Interviewer: The target is a DUF5615 family PIN-like protein from Herpetosiphon: MKVRYLFDEHVSLRLKEALLRHNRSIEILGVGDHHELVFGSSDREILTFSEQQQYIFVTQDYNTMFTHITEHIAAGFQHCGGLVIRPLTPIGILAAALYEIWYCTDLEDWNSVIEWIPL

The starting binder is a nanobody: EVQLVESGGGLVQAGDSLRLSCTASGRRIYRFPRAWFRQAPGKEREFVSVIIVKKGDTDYADSVRGRFSISADSAKNTVYLQMNSLKPEDTAVYYCAVGRLASPDLRIDESDVYHWGQGTQVTVSS

Here is the predicted structure of the unmutated complex.
């Protein structure tokens, strides 16, 4: 399957725009773009939605997400992958990294994997 | 950690063919652009060829286009460089590499390389 991205609410809209300039067909869903993921959705809701709807989640704050990831796995669930933004990384570099992942890999390559970007 | 192991180098005569192999260990990163570079004595390392394994997209340096062919076997995590109609000027150490996707084209520079192989010597006598 093609890689599909779910951006949490703290991820810049400028990053989404920059990524789409690489290829307009890249599927990117932001918190607030879907009736089940309104603004203010918790990390647990984001993680559950990403697993069910097969998205790689993208977040700026691994520490707040880490506990929920651990609980999710301990409950016997999986996730489709997570990407954590390295602090102070320019938007152009982040967009290039996400484009590279989308172009070069499939969604299945990221099952239960958490990685920092850029790689 | 990603490790790249080249094989298949050797001494051949002009006009001969030779096939290089590069096997990668490590996951995901070896799906990124896989490339061959070469370095002749006293010269800078130069791009030879690149493949995007998942897509099958390829590119070549002008000096080898039509003579060299890059391919991949994803099941073995291996890329190949088929070198036909070899010339003495093809004499070099050939390095395989894993690099960044160079948007909008496929050609990568040395600064785009994440990991290098150790290199394999190809010598073409006249």
């Amino acid at each position: 399957m093609k890689v599909r991205y779910l951006f949490d609410e703290h991820v810049s809209l400028r990053l989404k725009e920059a990524l789409l300039r690489h290829n307009r067909s890249i599927e990117i869903l932001g918190v607030g773009d879907h009736h089940e993921l309104v603004f203010g959705s918790s990390d647990r809701e984001i993680l559950t939605f990403s697993e069910q709807q097969q998205y790689i989640f993208v977040t700026q704050d691994y520490n707040t997400m880490f506990t929920h990831i651990t609980e999710h796995i301990a409950a016997g669930f999986q996730h489709c992958g997570g990407l954590v933004i390295r602090p102070l990384t320019p938007i152009g570099i982040l967009a290039a990294a996400l484009y590279e992942i989308w172009y070069c890999t499939d969604l299945e390559d990221w099952n239960s994997v958490i990685e920092w970007i850029p790689l | 950690e990603v490790q790249l192991v080249e094989s298949g180098g050797g001494l051949v005569q002009a006009g001969d063919s030779l096939r290089l192999s590069c096997t990668a260990s490590g996951r995901r990163i070896y799906r990124f652009p896989r490339a061959w570079f070469r370095q002749a004595p006293g010269k800078e390392r130069e791009f030879v060829s690149v493949i995007i394994v998942k897509k099958g997209d390829t590119d070549y340096a002008d000096s080898v286009r039509g003579r060299f062919s890059i391919s991949a076997d994803s099941a073995k995590n291996t890329v190949y460089l088929q070198m036909n109609s070899l010339k003495p000027e093809d004499t070099a150490v050939y390095y395989c590499a894993v690099g960044r996707l160079a948007s909008p084209d496929l050609r990568i520079d040395e600064s785009d390389v994440y990991h290098w192989g150790q290199g394999t010597q190809v010598t073409v006598s006249s």

Where do they meet?

Designer: Mainly along target residues Y99 to D109. The nanobody's F32 in CDR1, I52 in CDR2 and L101 in CDR3 gather around target C104, while its D57 and Y114 hydrogen-bond to target Y103 and E100. Binder R28, R31 and K54 form salt bridges with target E115, D109 and D106, respectively. Numbering is sequential, not an antibody scheme. All structures and outcomes here are computed predictions, untested by experiment.

Interviewer: The first round is R31Y in the binder. Is binding up, down or flat?

Designer: Flat, by prediction, so the start remains our reference, the best design so far. Tyrosine gives up the salt bridge to target D109 but rests against both T105 and D109, suggesting the charge is dispensable.

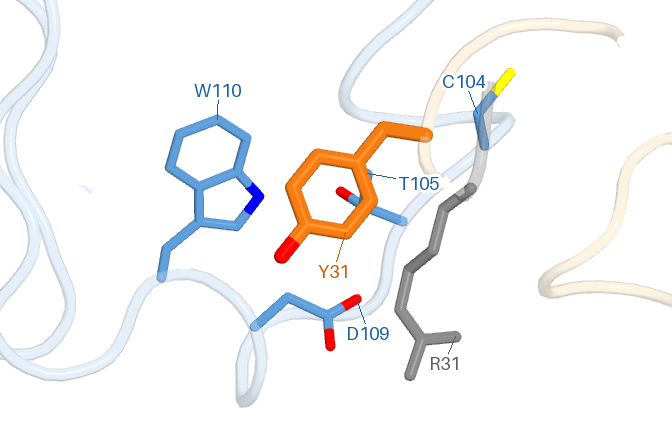
R31Y beside target C104, T105, D109 and W110, with the old side chain gray, the new one orange and target residues blue. Dashes in these pictures mark polar contacts in a single prediction; the discussion ignores those that don't recur across predictions.

Interviewer: Can F32L out-bind the reference?

Designer: Yes, it is predicted to, and becomes the reference. Leucine keeps contact with target E100 and L119 but leaves C104 and T105, and binder R28 loses its salt bridge. A smaller side chain may fit more easily, though the contacts don't explain the gain.

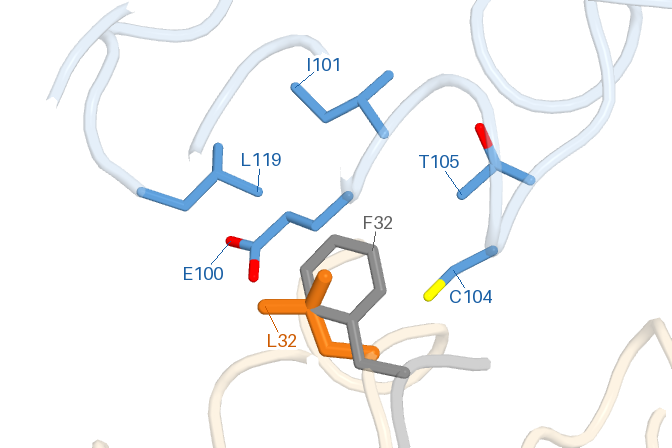
F32L with target E100, C104, T105 and L119.

Interviewer: Should I worry about I52M?

Designer: Yes, predicted binding is far worse. Isoleucine sits against target Y103 and C104, whereas the methionine variant has no reliable placement. This spot may need a compact, branched side chain.

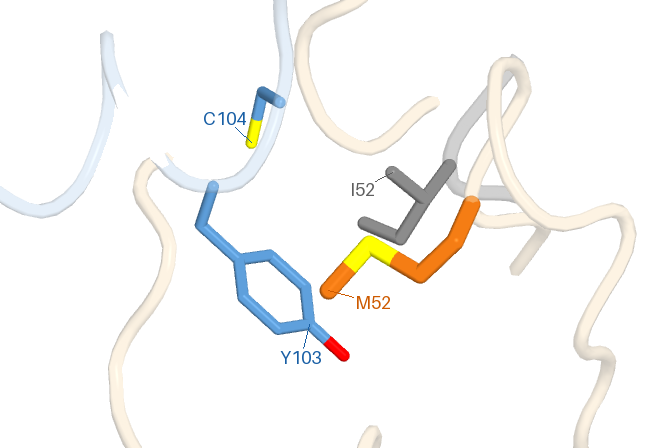
I52M with target Y103 and C104.

Interviewer: Up, down or flat for R100G/D112E?

Designer: Flat in the model, so neither swap stays. In CDR3, arginine only grazes target E100, while glycine makes a backbone hydrogen bond to it. Residue 112 goes from no lasting contact to brushing target A96. The pose shifts, and gains and losses elsewhere may cancel.

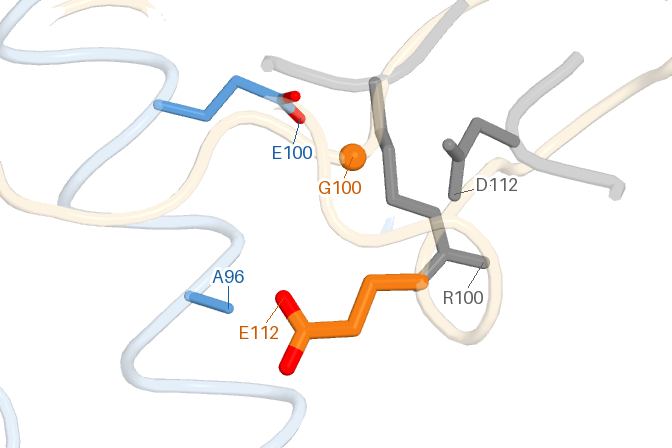
R100G/D112E with target A96 and E100.

Interviewer: Can K54I beat the reference?

Designer: No, it is predicted to fall far short. In the reference, lysine bridges to both target D106 and D109. Isoleucine cannot pair with either acid, which may be why no convincing complex emerges.

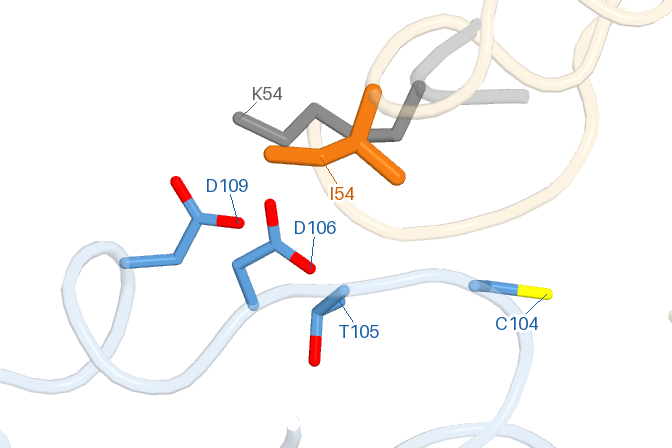
K54I with target C104, T105, D106 and D109.

Interviewer: Is P33W/R100H cause for concern?

Designer: Yes, binding is expected to worsen sharply. Proline rests on target C104 and arginine skims E100, but the variant cannot be placed with confidence. Tryptophan may be too bulky there, though the two swaps aren't separated.

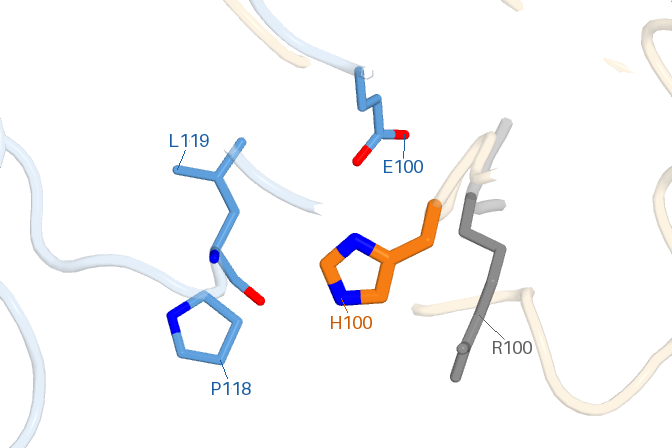
R100H with target E100, P118 and L119.

Interviewer: Which way does K54D move binding?

Designer: Down, the model says. Aspartate puts a negative charge beside target D106 and D109, so two salt bridges presumably give way to repulsion. Lysine stays.

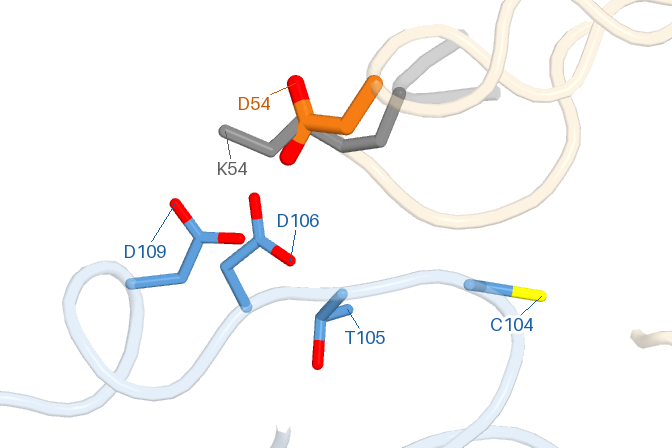
K54D with target C104, T105, D106 and D109.

Interviewer: Can R31Y/K54H outdo the reference?

Designer: No, its computed binding is weaker. Tyrosine lies against target T105 and D109, and histidine hydrogen-bonds to D106, but both positions lose their salt bridges. Binder Y114 also loses its bond to target E100. Since R31Y alone is neutral in the starting design, losing lysine is the likelier cause.

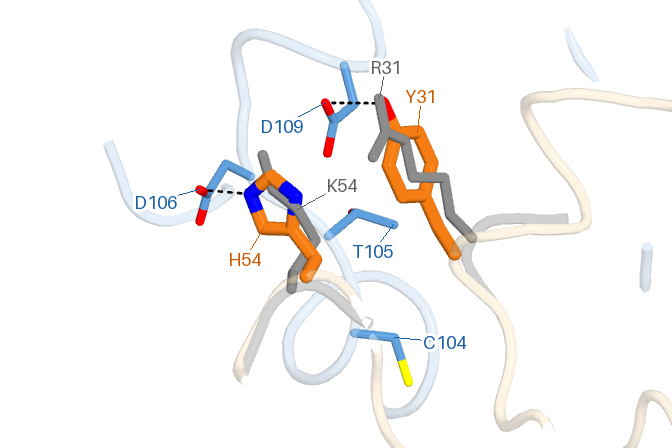
R31Y/K54H with target C104, T105, D106 and D109.

Interviewer: Should I worry about K55R/Y114R?

Designer: No, it is predicted to enhance binding, and both swaps join the reference. R55 keeps lysine's contact with target Y103 and adds a hydrogen bond to its backbone. R114 turns a hydrogen bond with target E100 into a salt bridge. Either or both could account for the gain.

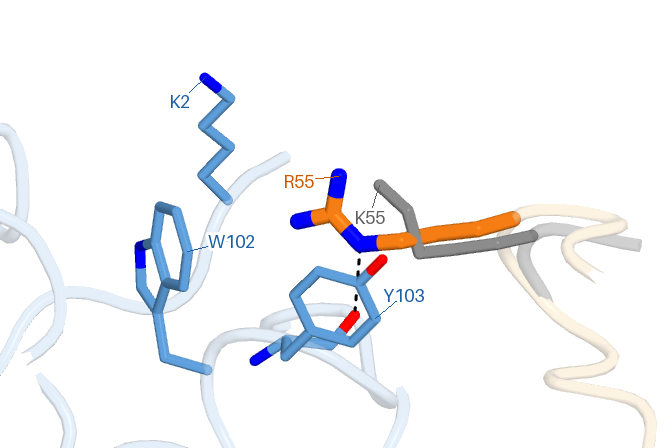
K55R with target K2, W102 and Y103.

Interviewer: Is R100H/L101V up, down or flat?

Designer: Far down, by prediction. Histidine gains a hydrogen bond to target E100, which arginine hardly reaches. Valine keeps leucine's backbone bond and its contacts with target Y103 and C104, but no longer nestles against Y99 and E100. Binder I52 also slips off Y103. The shorter side chain may underfill this surface, though histidine could share the blame.

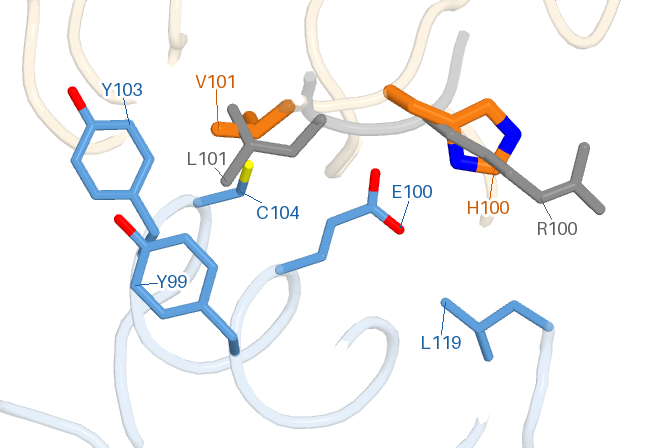
R100H/L101V with target Y99, E100, Y103, C104 and L119.

Interviewer: Can K54W/D57K out-bind the reference?

Designer: No, modelled binding falls far short, with no dependable pose. The swaps remove the lysine that pairs with target D106 and the aspartate that hydrogen-bonds to target Y103. Either loss might unseat CDR2.

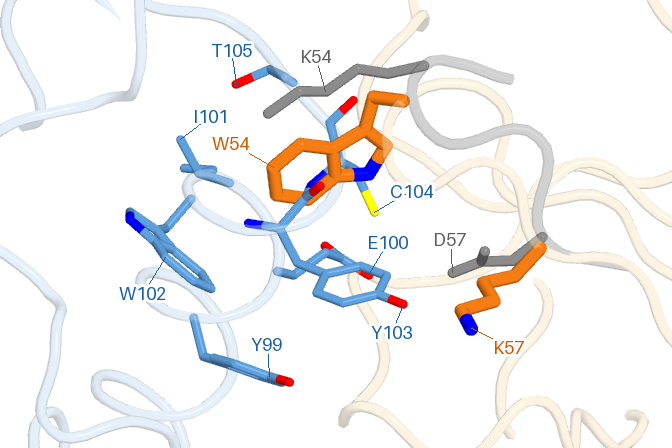
K54W/D57K laid onto the earlier design's pose, with target residues Y99 through T105.

Interviewer: Is Y30H/R31L cause for concern?

Designer: No, binding is expected to improve, and this becomes the reference. Leucine gives up the salt bridge to target D109, still touches T105 and D109, and reaches W110, a natural partner for a nonpolar side chain. Binder R28 also meets W110 and regains its bridge to target E115. Residue 30 makes no lasting contact before or after, but could contribute indirectly.

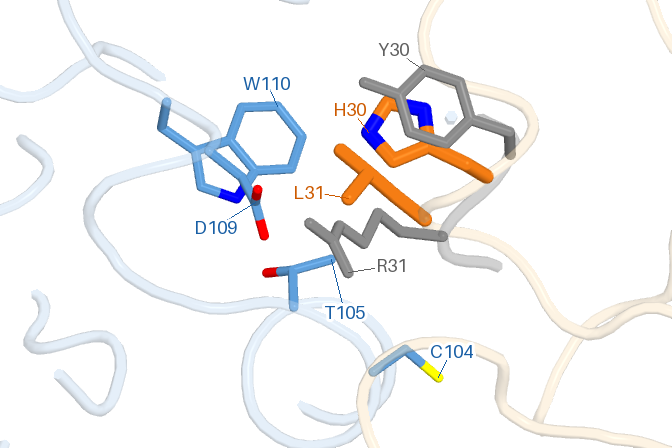
Y30H/R31L with target C104, T105, D109 and W110.

Interviewer: Up, down or flat for P104T?

Designer: Flat in the prediction, so proline stays. Both residues merely brush target Y99, suggesting this CDR3 position is peripheral.

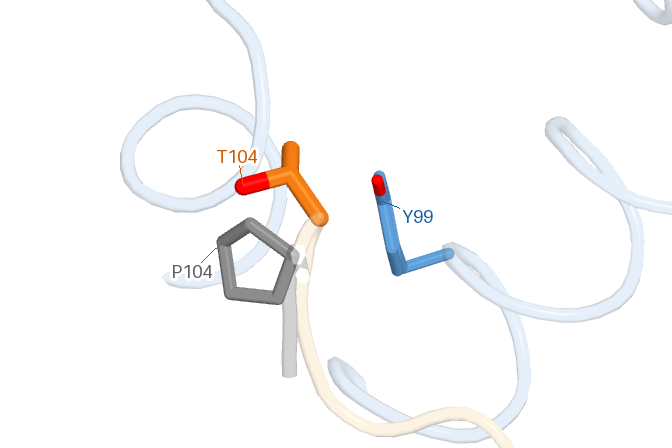
P104T with target Y99.

Interviewer: Can R55Y/R100N beat the reference?

Designer: No, it is predicted to bind far more weakly. Tyrosine hydrogen-bonds to target D106 and the T105 backbone, but lacks arginine's salt bridge to D106 and its hold on Y103. Binder I52 and D57 lose Y103 too. Asparagine drops R100's hydrogen bond to the backbone of target L119. Releasing Y103 may be costly, but neither swap is isolated.

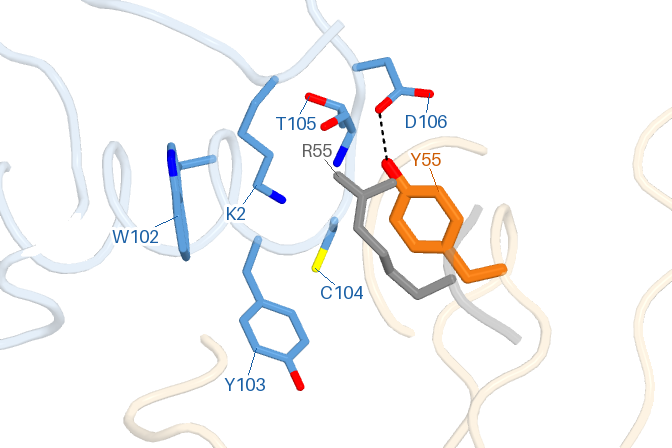
R55Y with target K2, Y103, C104, T105 and D106.

Interviewer: Should R28K/L31M worry me?

Designer: Yes, binding is predicted to worsen. Arginine lies against target W110, V113 and E115 and forms a salt bridge with E115, while lysine only grazes the latter two. Methionine keeps leucine's partners, so the contacts point toward R28K without proving it.

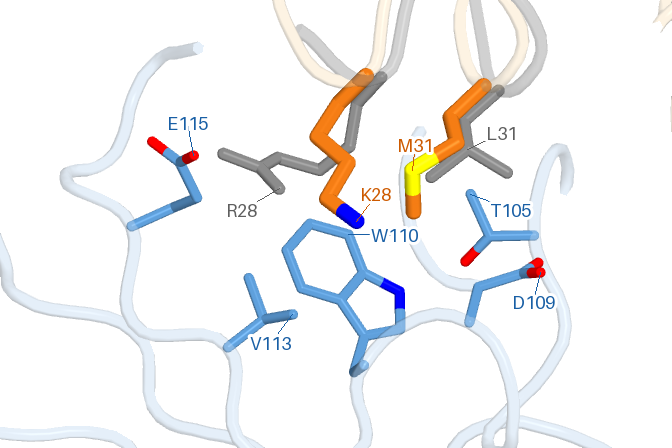
R28K/L31M with target T105, D109, W110, V113 and E115.

Interviewer: Which design comes out best?

Designer: The one carrying Y30H/R31L/F32L/K55R/Y114R. Its predicted binding is far better than the start's, with moderate confidence in the modelled interface. Its sequence is: EVQLVESGGGLVQAGDSLRLSCTASGRRIHLLPRAWFRQAPGKEREFVSVIIVKRGDTDYADSVRGRFSISADSAKNTVYLQMNSLKPEDTAVYYCAVGRLASPDLRIDESDVRHWGQGTQVTVSS

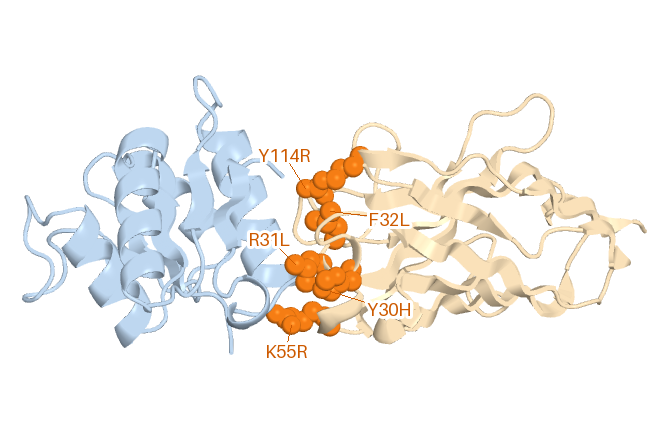
The final complex, with the target pale blue, the binder pale orange and side chains that differ from the start as orange spheres.

Interviewer: So what does this target want from a binder?

Designer: The predictions favor a nonpolar center flanked by positive charges. Binder I52 and L101 cover target Y103 and C104, with P33 against C104 and D57 hydrogen-bonding to Y103. Around them, binder K54 pairs with target D106 and D109, R55 with D106, R114 with E100, and R27 and R28 with E115. The case for K54 is clearest, since every variant replacing it fares worse.

Charge isn't needed everywhere: the favored design has leucine at binder position 31, against target W110, and leucine rather than phenylalanine at 32.

The predictions argue against an acidic or nonpolar residue at 54 and methionine at 52. Less certainly, because these swaps come in pairs, they discourage bulk at 33, a shorter side chain at 101, tyrosine at 55, and lysine at 28 or 57. Even swaps that look conservative can lower predicted binding here, so shape and reach seem to matter alongside charge.